# Editing a nanobody against a Cellulomonas PKD domain-containing protein

The target was a PKD domain-containing protein from Cellulomonas.

Target sequence: MLVTKPVIVFTEPADREFSVALLDAYDVDVIVSPREYSWTFGDGETLTTTDPGRPYPAFDLTHKYSQLGTAQISLTTTWTAKYRVDTDPLLLWRDADGNAVTVHAGVEFEVIELRSKLVG

Starting nanobody sequence: QVQLQESGGGLVQPGGSLRLSCAASGTTDIFNVMGWYRQAPGKERELVASIIIDFLKLYAESVEGRFTISRDNVKNTLYLQMNSLKPEDTAMYYCRDHRSKSWGQGTQVTVSS

This is the structural model for those sequences.
């Protein structure tokens, strides 16, 4: 009887903010926000969600492996942006067209059997 | 320390095209702002285009629709595709990394019949 322990996944749900001066043209304020998270688990399974997850003990995103061996979890984050320029007299935030993507690969680990405490 | 090297300038006739490249050395990330600037003789250096991440691209009004900025994050290289060139585009073109405030040495673009 094979039982693998679920793996908890989560990330920081943080906007990134910065400003840039574009030499004698204008200043631009930018907020870059995560829109979507796509996890891959190294076993061909994926989880795509807008939920950043939560760490132990209040976790809500997990993955259970059905095969033993080496696995690696990767996170692809899709980002959106909004911006405003200092020459806009109303200083309105505008949505930027398009998205950016970042990929973060986790450390390889071993999927092991959890069996000695389940005899019942 | 970021070092920037521009290339791709030259002499071209009006209506022609050029592709400028800016090779960056050192560490950058996709959230870093980079841009292309130009300076014609007797004029102030001016913004041509900037890129924030792969998708937020800002252009000077005089080049919008004709120029396209892009970045290859694997090669750490910034590009400027210049189409429908006009004599008014004649200038020294500079690449800038806004975080380090670094400039390249420039590449000359001359649009002349």
């Amino acid at each position: 009887m094979l039982v693998t322990k679920p793996v908890i996944v989560f990330t920081e749900p943080a906007d990134r903010e910065f400003s840039v001066a574009l030499l004698d043209a204008y200043d631009v304020d930018v907020i870059v926000s995560p829109r979507e998270y796509s996890w891959t688990f190294g076993d061909g399974e994926t989880l795509t969600t807008t939920d950043p997850g939560r760490p132990y003990p209040a976790f809500d995103l997990t993955h259970k492996y059905s095969q033993l061996g080496t696995a690696q979890i990767s996170l692809t984050t899709t980002w959106t942006a909004k911006y405003r320029v200092d020459t806009d007299p109303l200083l309105l935030w505008r949505d930027a067209d398009g998205n950016a993507v970042t990929v973060h690969a986790g450390v390889e680990f071993e999927v092991i059997e959890l069996r000695s405490k389940l005899v019942g | 320390q970021v070092q920037l090297q521009e290339s791709g300038g030259g002499l071209v006739q009006p209506g022609g095209s050029l592709r400028l490249s800016c090779a960056a050395s050192g560490t950058t990330d996709i959230f870093n702002v980079m841009g292309w600037y130009r300076q014609a003789p007797g004029k102030e250096r001016e913004l041509v285009a900037s890129i924030i991440i792969d998708f937020l691209k800002l252009y000077a009004e005089s080049v919008e629709g004709r120029f396209t900025i892009s970045r290859d994050n694997v090669k750490n290289t910034l590009y400027l595709q210049m189409n429908s060139l006009k004599p008014e585009d004649t200038a020294m073109y500079y690449c800038r990394d806004h975080r380090s405030k670094s400039w390249g040495q420039g590449t000359q673009v001359t649009v002349s019949s």

All structures and binding outcomes here were predicted by computation, not measured by experiment.

## 1. F31R, L58I and Y59R

When F31R, L58I and Y59R were applied, binding was predicted to weaken relative to the template, the best design so far. In the starting nanobody, Phe31 of the CDR1 loop lay against target Arg16, Val32, Trp79 and Thr102. In CDR2, Leu58 met target Val28 and Tyr59 grazed target Tyr26. The candidate had no reliable pose. A positive charge near target Arg16 may have hurt, but no edit was isolated.

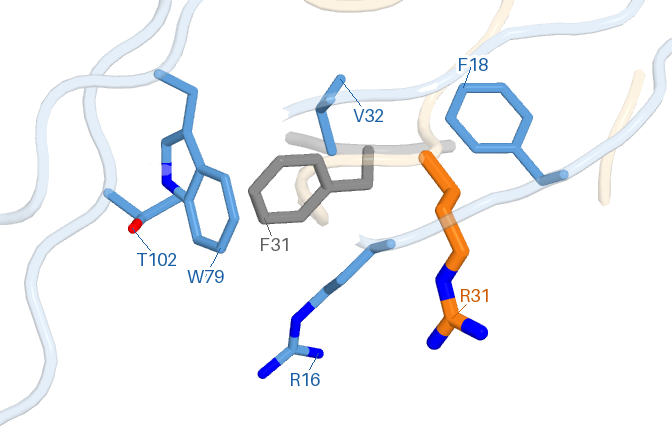
F31R is shown with the old side chain gray, the new one orange, and target Arg16, Phe18, Val32, Trp79 and Thr102 blue. Only one of the repeated predictions is pictured each time, with dashes for its possible hydrogen bonds; some don't hold up in repeat predictions, and the text doesn't count them.

## 2. S50L

S50L was a predicted loss for binding. The small Ser50 of CDR2 had rested against target Leu22, and the candidate could not be placed confidently. Leucine would suit that neighbor chemically, so the likelier problem was lack of room.

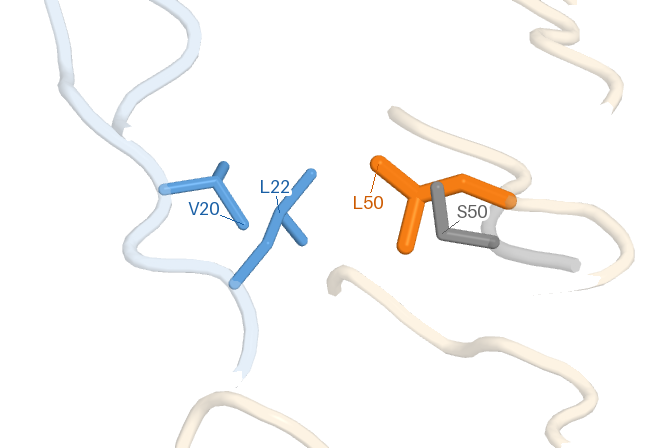
S50L is shown beside target Val20 and Leu22.

## 3. I30R, S50E and F55Y

With I30R, S50E and F55Y, the modelled complex seemed far more loosely bound. Binder Ile30 had touched target Thr102, while binder Phe55 spread across target Thr80, Ala81 and Ala96 through Ala100. No dependable pose emerged. Burying a charge is costly, which made glutamate beside target Leu22 one plausible cause.

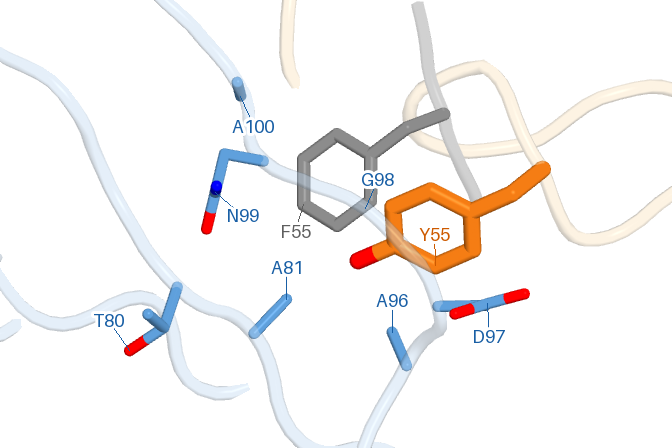
F55Y is shown with target Thr80, Ala81 and Ala96 through Ala100.

## 4. F31L

The computed verdict on F31L was reduced binding. Leucine kept the position hydrophobic but removed the aromatic ring beside target Arg16 and Trp79. The new contacts were uncertain, but the result suggested that the ring's size or flat shape mattered.

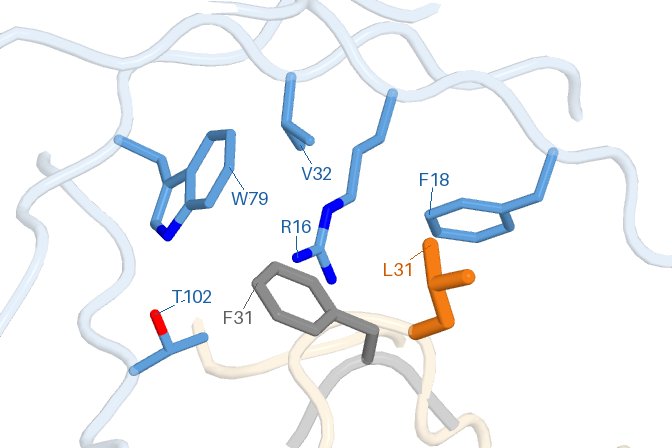
F31L is shown among target Arg16, Phe18, Val32, Trp79 and Thr102.

## 5. I52L, F55R and L56E

All told, the I52L, F55R and L56E candidate was predicted to bind much more weakly. In CDR2, Ile52 had contacted target Phe18 and Val30, and Leu56 had contacted target Val30 and Tyr83. Two new charges probably suited this largely nonpolar surface poorly, though there was no trustworthy pose to check.

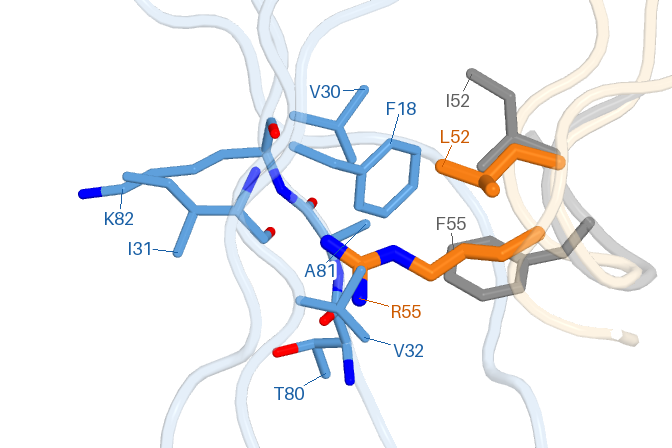
F55R and I52L are overlaid on the template's pose near target Phe18, Val30, Val32 and Ala81.

## 6. L56I

When L56I was applied, the hold on the target was predicted to strengthen. Binder Ile56 kept leucine's contacts with target Val30 and Tyr83 and added target Ala96, so branching nearer the backbone apparently fitted better. Elsewhere, binder Phe31 traded target Trp79 and Thr102 for Phe18, and binder Leu58 reached target Tyr83. This candidate became the template.

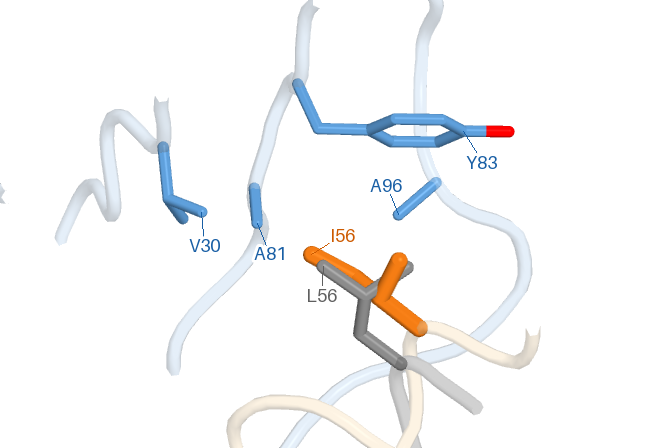
L56I is shown with target Val30, Ala81, Tyr83 and Ala96.

## 7. F31K, V33W and S50Y

Together, F31K, V33W and S50Y were a large predicted loss for binding. Binder Phe31 had leaned on target Arg16 and Phe18, binder Val33 had met target Val20, and binder Ser50 had skimmed target Leu22. Without a credible pose, crowding by two bulky rings and the loss of phenylalanine both remained possible explanations.

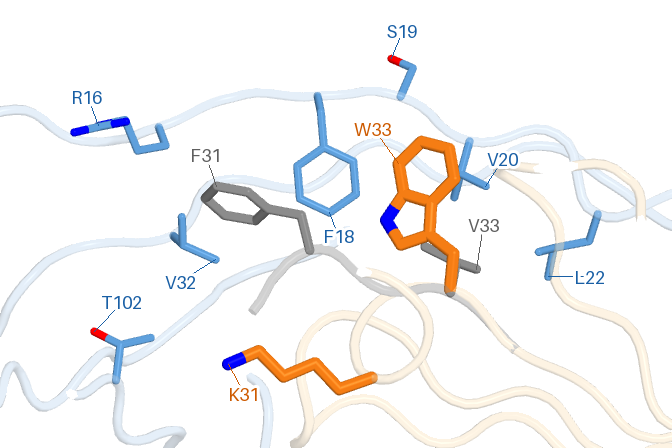
V33W and F31K are overlaid on the template's pose near target Arg16, Phe18, Val20 and Leu22.

## 8. I53K, F55M and I56L

With I53K, F55M and I56L, the predicted complex seemed much looser, and its geometry was uncertain. The candidate undid the helpful edit at binder position 56, removed the ring at 55, and put a charge where binder Ile53 had met target Phe18. Their separate costs were unknown.

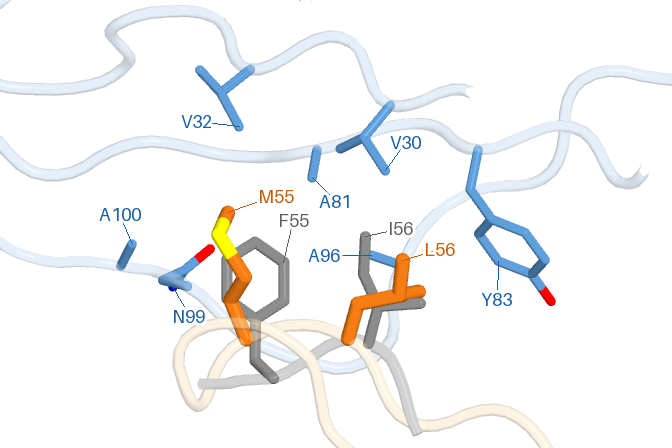
F55M and I56L are shown near target Val30, Ala81, Tyr83, Ala96 and Ala100.

## 9. I30V

The predicted verdict on I30V was essentially unchanged binding. In CDR1, Ile30 had touched target Trp79 and Thr102, and the shorter valine retained only Thr102. The extra methyl group appeared dispensable, and the template stayed as it was.

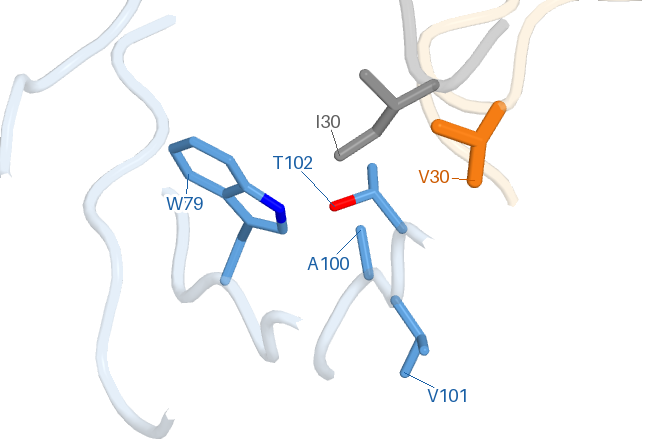
I30V is shown with target Trp79, Ala100, Val101 and Thr102.

## 10. I30V, F55S and H98V

All told, the I30V, F55S and H98V candidate was predicted to bind more strongly. Binder Ser55 exchanged phenylalanine's broad packing for a hydrogen bond to the backbone of target Asp97, in a loop that may suit a small polar partner. In CDR3, Val98 met target Leu22 as histidine had, but with a wholly nonpolar side chain. Binder Val30 kept target Thr102, and binder Phe31 regained target Trp79 and Thr102.

Since I30V alone had been neutral, the gain probably involved one or both of the other edits. All three entered the template.

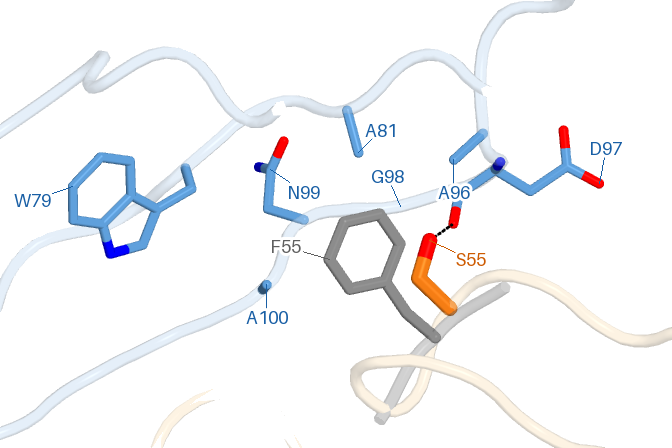
F55S is shown beside target Trp79, Ala81 and Ala96 through Ala100.

## 11. F31I, I53L and Y59V

When F31I, I53L and Y59V were applied, binding was expected to weaken. Binder Phe31 had reached target Arg16, Phe18, Val32, Trp79 and Thr102, whereas isoleucine reached only Phe18. Binder Leu53 preserved the contacts with target Phe18 and Ala100, but binder position 59 lost its backbone hydrogen bond to target Tyr26. The contacts thus pointed toward the edits at 31 and 59.

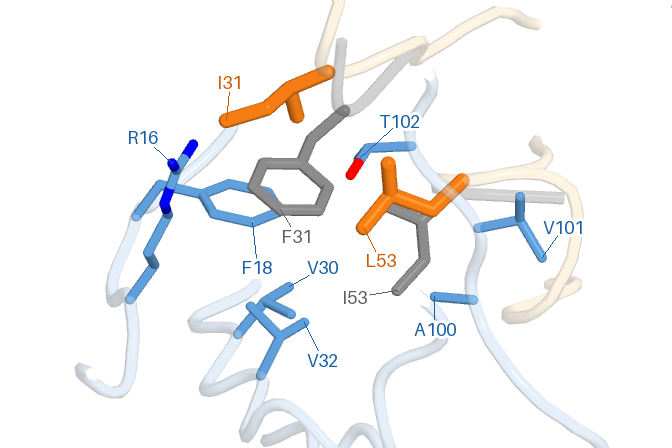
I53L and F31I are shown near target Arg16, Phe18, Val32, Ala100 and Thr102.

## 12. V33T, I53A and D54S

The combination of V33T, I53A and D54S was a predicted gain for binding. Binder Thr33, similar in shape to valine, stayed against target Val20. Binder Ala53 only brushed target Phe18 and Ala100, where isoleucine had packed, while binder Ser54 settled against Ala100, although aspartate had lacked a steady partner.

Binder Val30 added target Ala100 and Val101, and framework Tyr37 gained a hydrogen bond to the backbone of target Leu23, though those to target Asp97 and Tyr26 disappeared. Smaller CDR2 side chains may have let the nanobody reseat itself. All three edits were carried forward.

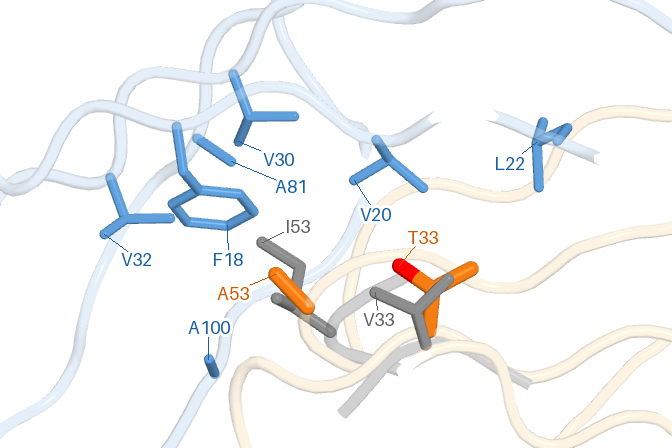
I53A and V33T are shown near target Phe18, Val20, Val32 and Ala100.

## 13. R96Y

With R96Y, the modelled complex seemed about as tightly bound. Arg96 of CDR3 had scarcely reached target Leu23, whereas tyrosine lay against it. The added contact brought no clear benefit, and the edit was not kept.

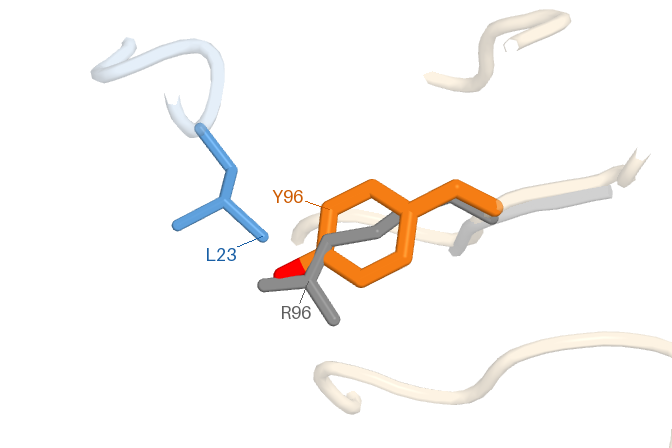
R96Y is shown beside target Leu23.

## 14. L58F

The computed verdict on L58F was sharply reduced binding. Binder Leu58 had sat against target Tyr26 and Tyr83. Phenylalanine kept Tyr83, lost Tyr26 and added target Leu22, Val28 and Val85, while binder Val30 lost target Thr102. The larger ring may have shifted the whole interface, but the contacts alone did not explain so large a drop.

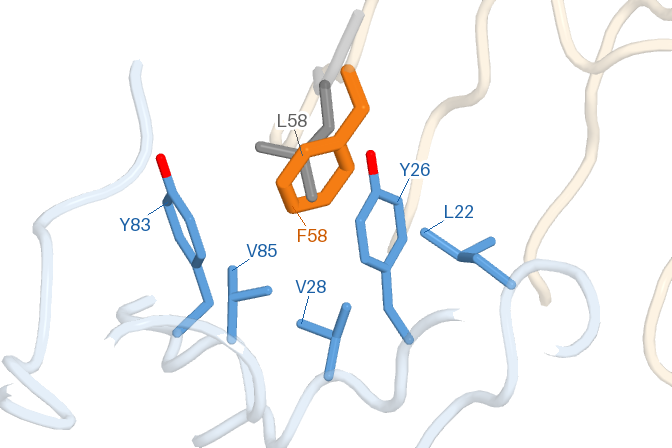
L58F is shown among target Leu22, Tyr26, Val28, Tyr83 and Val85.

## 15. F31M

All told, the F31M candidate was predicted to bind far more weakly. Methionine retained target Val32 and Trp79 and picked up Phe18, but gave up Arg16 and Thr102. Binder Tyr37 also lost its hydrogen bond to target Leu23. As with F31L, hydrophobicity seemed no substitute for a rigid aromatic ring.

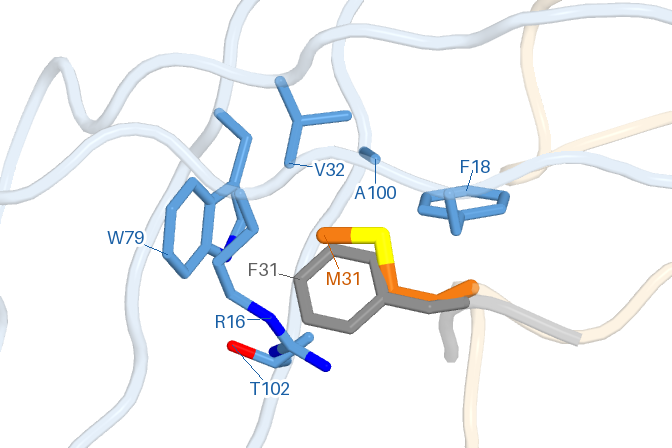
F31M is shown among target Arg16, Phe18, Val32, Trp79 and Thr102.

## 16. V30Q, F31G and L58T

When V30Q, F31G and L58T were applied, binding was predicted to weaken greatly, and no convincing pose was found. Glycine removed the CDR1 ring altogether. Polar groups also replaced binder Val30, which had lain along target Ala100 through Thr102, and binder Leu58, beside two target tyrosines. Lost hydrophobic packing was a likely cause.

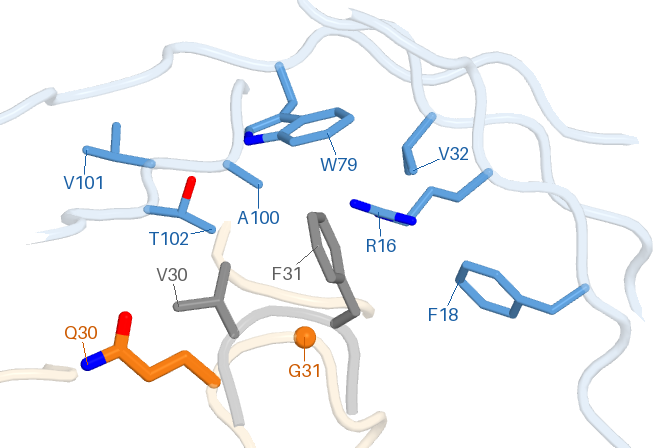
F31G and V30Q are overlaid on the template's pose near target Arg16, Trp79, Ala100 and Thr102.

## 17. S50K, I56L and L58G

S50K, I56L and L58G amounted to a large loss in predicted binding. The candidate's placement was unresolved, but each edit had a plausible cost. Lysine brought bulk and charge beside target Leu22, leucine reversed an earlier gain, and glycine left no side chain to meet target Tyr26 and Tyr83.

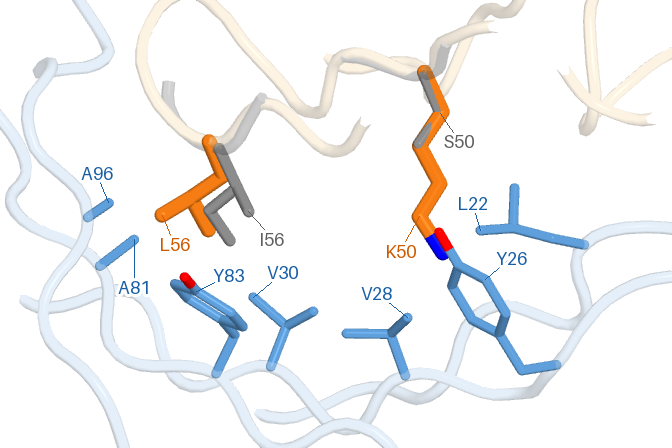
I56L and S50K are overlaid on the template's pose near target Leu22, Val30, Tyr83 and Ala96.

## 18. V30F, S55N and I56M

With V30F, S55N and I56M, the computed complex seemed far more loosely bound. Binder Ser55 had nestled against target Gly98 and Asn99, sharing a backbone hydrogen bond with Gly98. Binder Ile56 had met target Val30, Ala81, Tyr83 and Ala96, and binder Val30 had lined the target strand at Val101. Larger or longer side chains may have crowded these sites, although the new pose was too uncertain to tell.

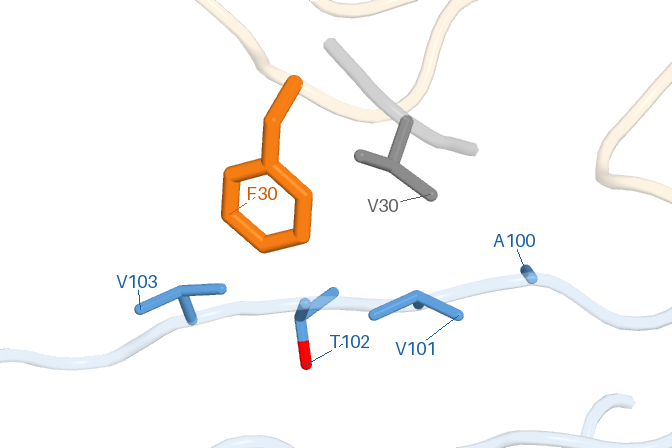
V30F is overlaid on the template's pose beside target Ala100 through Val103.

## The final design and the target's preferences

Candidate 12 was the best overall, with far better predicted binding than the start and a confidently modelled interface. It carried I30V, V33T, I53A, D54S, F55S, L56I and H98V.

Final sequence: QVQLQESGGGLVQPGGSLRLSCAASGTTDVFNTMGWYRQAPGKERELVASIIASSIKLYAESVEGRFTISRDNVKNTLYLQMNSLKPEDTAMYYCRDVRSKSWGQGTQVTVSS

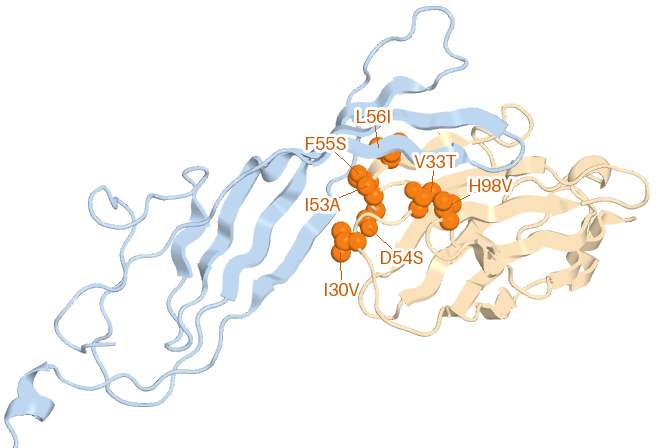
The final complex is shown with the target pale blue, the binder pale orange, and side chains that differ from the start as orange spheres.

The predictions favored a closely fitted, mostly hydrophobic interface. It rested on aromatic binder Phe31 against target Arg16, Val32, Trp79 and Thr102, beta-branched binder Ile56 against target Val30, Ala81, Tyr83 and Ala96, and medium-sized binder Leu58 against target Tyr26 and Tyr83. The unedited framework residues Tyr37, Leu47 and Trp103 covered the target stretch around Leu23, while binder Arg45 formed a salt bridge with target Asp24.

Around these, the predictions favored compact binder residues: Val30, Thr33, Ser50, Ala53, Ser54 and Ser55, although most were adopted only in combinations. They disfavored replacing binder Phe31 or enlarging binder Ser50 or Leu58. Every candidate that introduced a charged side chain on this face also fared worse, though none tested a charge alone.